The binder covers a patch of bacterial ribonuclease HII formed by a short helix near the N-terminus, the acidic loop that follows it, and neighboring loops and strands. The surface mixes exposed hydrophobic side chains with charged groups and accessible backbone.

Target sequence: MKKEDPNLSLFSFLDEDIICGVDEAGRGPLAGPVFAAAVILDPMRPIDGLRDSKKLTEVKRDALAIEIKQYALSWSIAQCSEEEIDSLNILQATMLAMRRAIEGLHVVPTLALIDGNRCPVTSVRSEAIIKGDDKVQAISAASILAKTARDHALGLLHIQYPHYAFDQHKGYPTALHLERLREHGVSPVHRKSYAPVRALLGGVTPANKV

Starting design, a three-helix minibinder of 66 residues: MSEKERALDALLERVERSPNVSPSQRRELRGFIDFIRERLRSGEPSDHAIRISIRVALSLFRRYAR

Binder helix 1 lies along target F11 and F13, helix 2 reaches target M44, R45 and L73, and helix 3 runs from the target's F13–E16 loop across I18 to H106–V108. All structures here are models, and every binding outcome is computed from them rather than measured. Mutations always refer to the binder, and each mutant is built on the working design, the best one so far.

## Mutant 1: H48K, I54L

Checked in silico, H48K with I54L looks like an upgrade. Both helix 3 positions keep their partners: K48 touches target E16, and L54 rests on target L14. Lysine may suit the acidic loop, and leucine generally favors a helix more than isoleucine does, but neither effect is isolated. Elsewhere, binder E28 gains a hydrogen bond to target H106 and binder R55 gains one to the target D15 backbone, while binder R51 loses its bond to the target F13 backbone. This mutant becomes the working design.

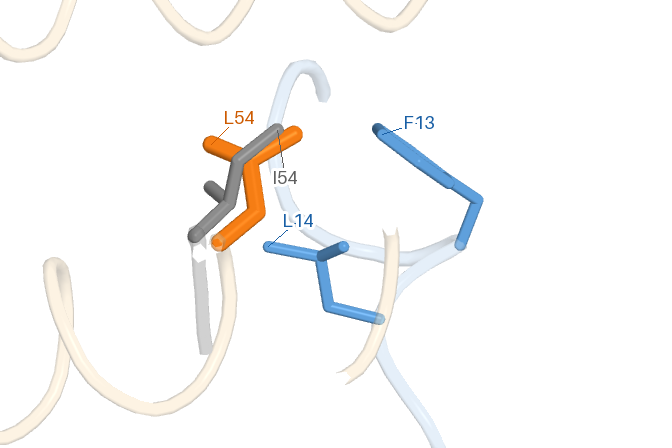
I54L beside target F13 and L14, with the old side chain in gray, the new one in orange and target residues in blue. Throughout, dashed lines are the polar contacts of just the one model drawn; the description keeps to bonds found in a majority of the models.

## Mutant 2: L54V, R55I

For the binder carrying L54V and R55I, predicted association is strongly disfavored relative to the working design. No reliable bound arrangement emerges. Binder R55 normally lies across target L14, E16 and I18 and hydrogen-bonds to the backbone of D15 and E16. Isoleucine cannot make those side-chain bonds, and valine at 54 has less reach toward target L14, so either change could be responsible.

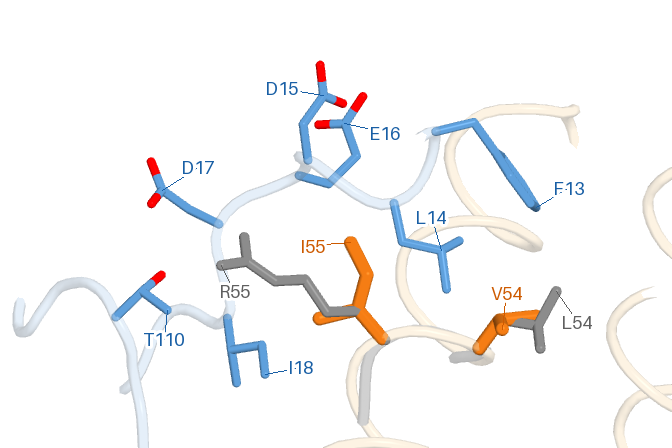
R55I and L54V, overlaid on the working design's pose, near target F13–I18.

## Mutant 3: I50K, R55A

With I50K and R55A, the binder is predicted to bind much less avidly. On helix 3, K50 meets target M44, which isoleucine only grazed. A55 keeps target I18 but gives up L14, E16 and the backbone hydrogen bonds. Losing arginine's grip on the loop is a plausible cause, though the lysine may also contribute.

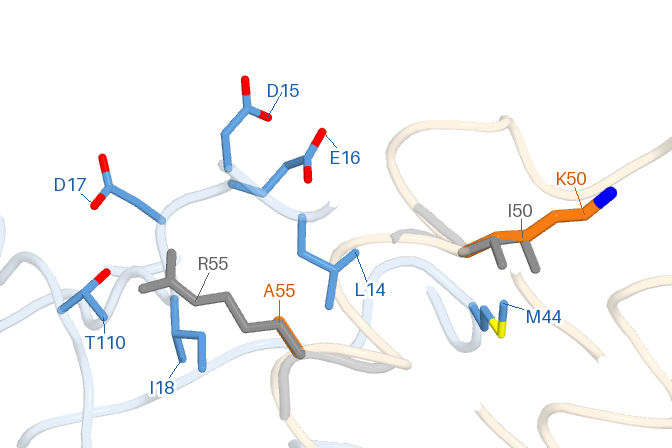
R55A and I50K with target L14–I18 and M44.

## Mutant 4: E3K, F35Y, K48E

In silico, the combination of E3K, F35Y and K48E comes out as an upgrade. On helix 2, Y35 keeps phenylalanine's contacts with target M44 and R45 and adds hydrogen bonds to target D42 and R45. A ring tipped with a hydroxyl suits this partly greasy, partly charged loop. K3 touches target F13 as glutamate did, E48 draws away from target E16, and binder R55 loses its bond to the target D15 backbone. Tyrosine offers the clearest explanation, without being tested alone. All three mutations join the working design.

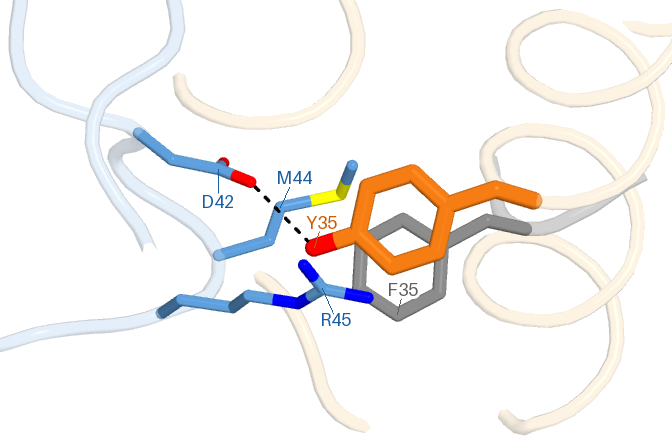
F35Y with target D42, M44 and R45.

## Mutant 5: A7S, R39Q, L60M

With A7S, R39Q and L60M, modeled association is far less favorable than for the working design. On helix 1, S7 gains a hydrogen bond to the target L10 backbone and keeps F11, but loses F13. Q39 still touches target M44, while M60 retains target V107 and lets go of H106. The new bond apparently cannot make up for poorer packing.

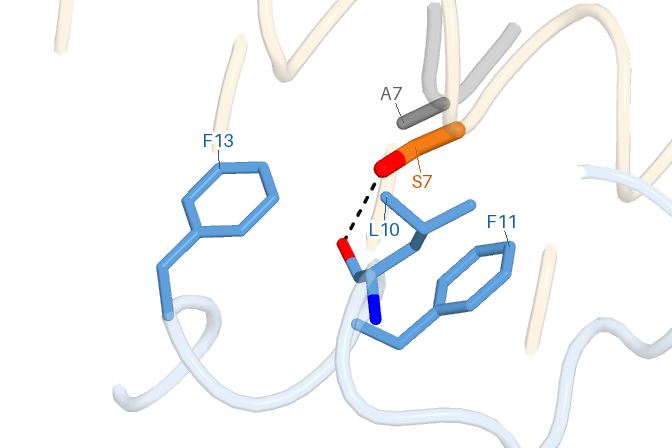
A7S among target L10, F11 and F13.

## Mutant 6: L11F, L54M, R63H

Given L11F, L54M and R63H, the binder is expected to hold the target much less avidly. The new phenylalanine still meets target F11, and M54 extends from target L14 to F11 and F13. Near the end of helix 3, however, H63 keeps only target H106, losing V108 and arginine's hydrogen bonds to the L105 and H106 backbone. Binder R14 also loses its salt bridge to target D5. These losses may outweigh the broader hydrophobic contact.

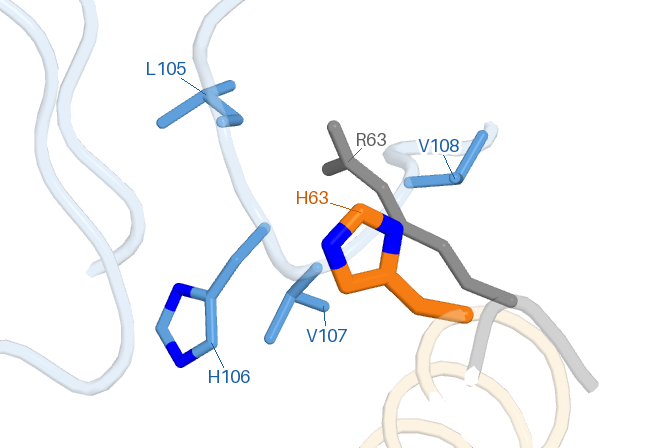
R63H beside target L105–V108.

## Mutant 7: A7E, Y35F

Evaluated computationally, A7E with Y35F looks like a large downgrade, and the model cannot place the binder with confidence. Binder A7 sits against target F11 and F13, where a larger, charged side chain probably fits badly. Y35F removes the hydroxyl, but earlier designs docked with phenylalanine there, which makes A7E the stronger suspect.

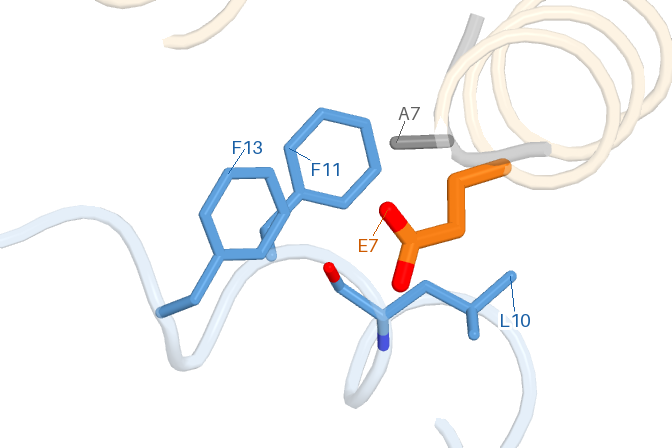
A7E, overlaid on the working design's pose, near target L10, F11 and F13.

## Mutant 8: R14Q, E28R, L60I

For the binder carrying R14Q, E28R and L60I, computed association is disfavored relative to the working design. Neutral Q14 cannot keep helix 1's salt bridge to target D5. R28 on helix 2 has no lasting partner, where glutamate hydrogen-bonded to target H106. I60 keeps target V107 but also loses H106. Each mutation removes an interaction, so the cost may be shared.

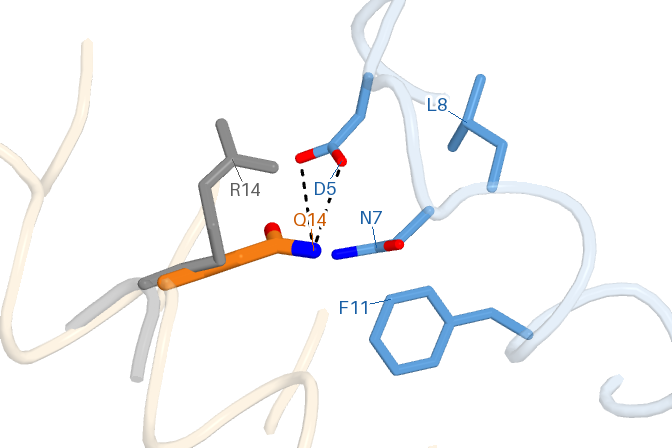
R14Q with target D5, N7, L8 and F11.

## Mutant 9: R6Q, R39E, R63I

With R6Q, R39E and R63I, predicted binding is far weaker. Position 6 still only brushes target L10, and E39 still touches target M44. I63 retains target V108 but loses H106 and the backbone hydrogen bonds, the most visible damage. Removing three arginines also makes the binder more negative, which may suit this acidic surface poorly.

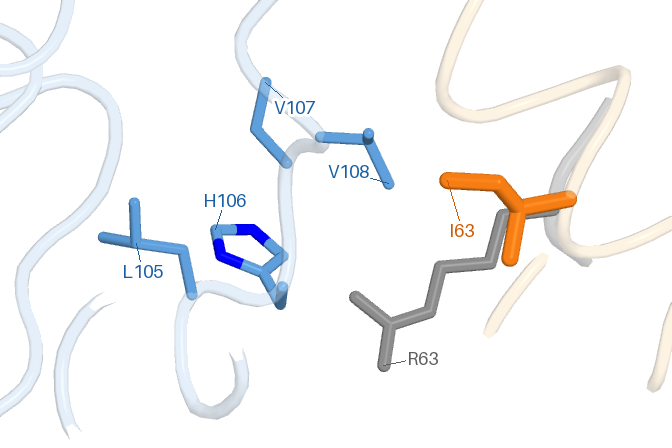
R63I beside target L105–V108.

## Mutant 10: E13R, I36N, I50K

Tested in silico, E13R, I36N and I50K together amount to a large downgrade, with no dependable docked model. Binder E13 has no stable target partner, and I36 and I50 only graze target M44, so interface contacts explain little. The isoleucines may help hold helices 2 and 3 together, a job that polar replacements would do poorly.

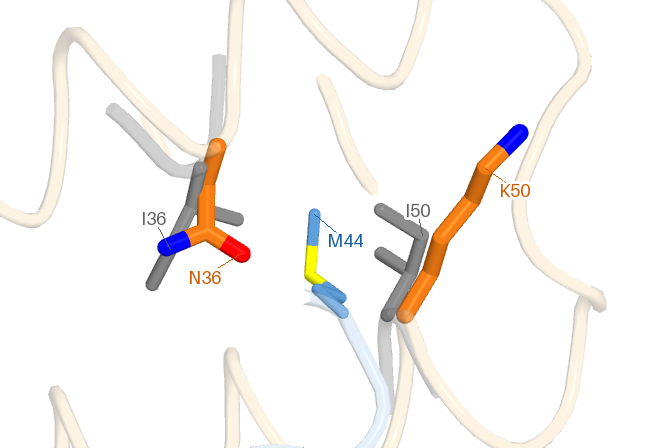
I36N and I50K near target M44.

## Mutant 11: L11R, R17I, I36S

For the binder with L11R, R17I and I36S, association is predicted to be heavily disfavored. The binding position is again uncertain. L11R puts a charge where leucine met the ring of target F11, and I36S may loosen the helical bundle. Binder R17 has no consistent target contact to lose.

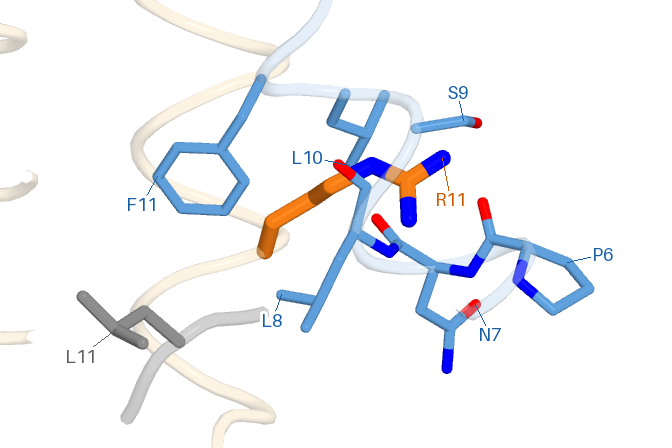
L11R, overlaid on the working design's pose, near target P6–F11.

## Mutant 12: E48Q, R51E, R63W

With E48Q, R51E and R63W, the modeled binder may well bind much less avidly. Q48 gains a hydrogen bond to target E16. E51 still touches target F13 and L14, but replaces a salt bridge to E16 with two negative charges close together. W63 keeps only target V108 and loses the backbone bonds. Both arginine replacements are plausible causes.

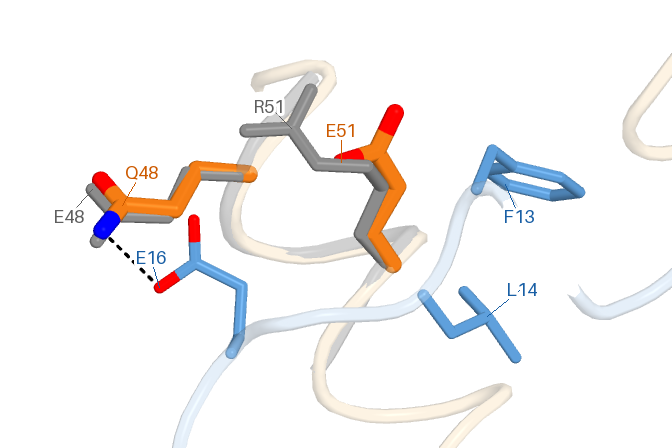
R51E and E48Q with target F13, L14 and E16.

## Mutant 13: E28Q, L54I, V56I

Checked by computation, E28Q with L54I and V56I looks like a downgrade. Q28 loses the hydrogen bond to target H106. I54 still meets target L14, and I56 touches the same target I18, L73 and V107 as valine, so its extra bulk finds no new partner. Binder E48 moves close to the like-charged target E16, and binder R14's salt bridge to target D5 disappears. These polar changes may explain the decline.

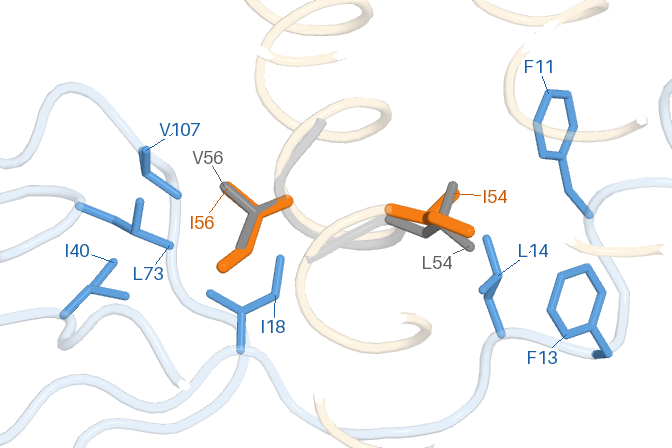
V56I and L54I with target L14, I18, L73, V107 and nearby residues.

## Mutant 14: Y35F, L54I

For the binder carrying Y35F and L54I, predicted association falls below that of the working design. F35 stays against target M44 and R45 but loses the hydrogen bonds to D42 and R45. I54 keeps target L14, while binder E28 loses its bond to target H106. Both mutations restore starting residues, supporting the Y35 and L54 pair without separating their contributions.

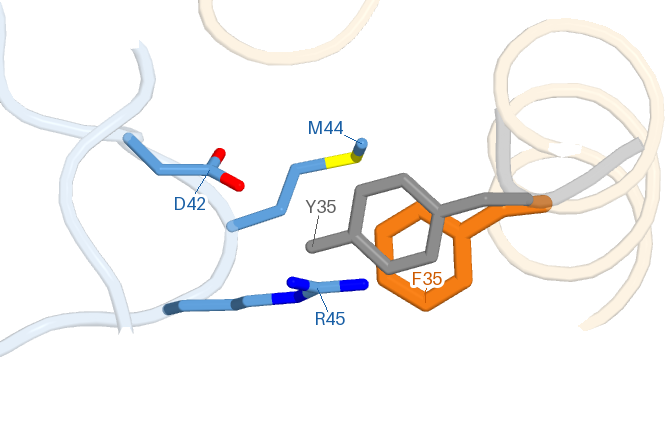
Y35F with target D42, M44 and R45.

## Mutant 15: A10Q, R55N, L60I

With A10Q, R55N and L60I, the binder is expected to bind less avidly. Q10 on helix 1 gains contact with target L10 and F11. N55 preserves arginine's contacts with target L14 and I18 and its bond to the E16 backbone, although the positive charge is gone. I60 again loses target H106. That loss or the missing charge could account for the result.

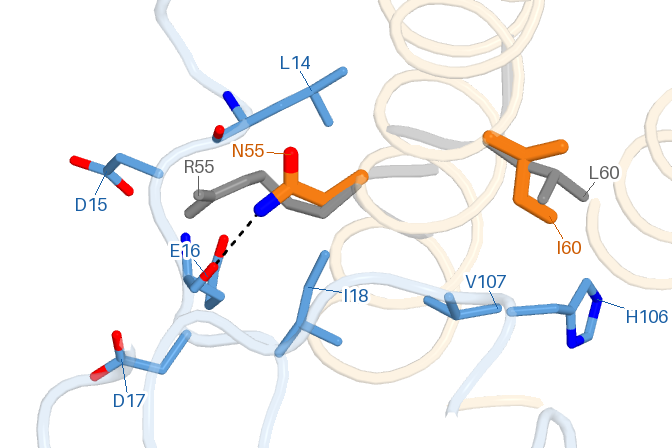
R55N and L60I with target L14–I18, H106 and V107.

## What the target wants

The best design overall is mutant 4, predicted to bind better than the start and with a confidently modeled interface. Its net changes are E3K, F35Y, H48E and I54L.

Final sequence: MSKKERALDALLERVERSPNVSPSQRRELRGFIDYIRERLRSGEPSDEAIRISLRVALSLFRRYAR

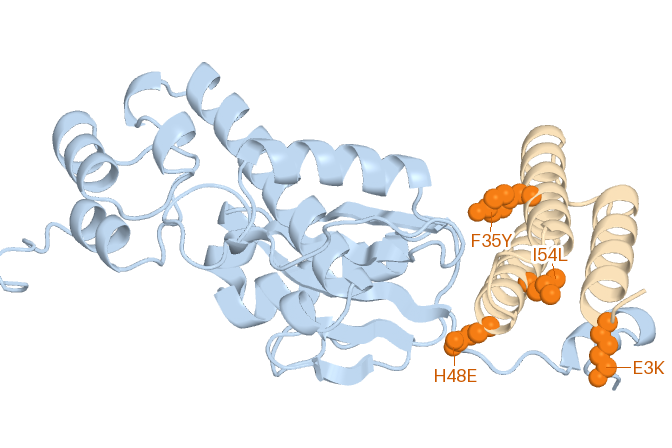
The final complex, with the target in pale blue, the binder in pale orange and side chains that differ from the start as orange spheres.

Because mutations came in groups, the preferences at single positions are inferences. The predictions favor a well-fitted hydrophobic center: small A7 against target F11 and F13, binder L11 and L58 against target F11, L54 against target L14, V56 among target I18, L73 and V107, and L60 spanning target H106 and V107.

Around that center, they favor polar side chains with specific partners. Binder R14 and R51 pair with target D5 and E16, while R55 and R63 combine packing with hydrogen bonds to target backbone. Binder Y35 bonds to target D42 and R45, and E28 to target H106.

The predictions argue against polar or charged residues at binder positions 7 and 11, an acid at 51, and giving up the arginines at 55 and 63. Polar replacements for binder I36 and I50 are also best avoided, even though these residues hardly meet the target.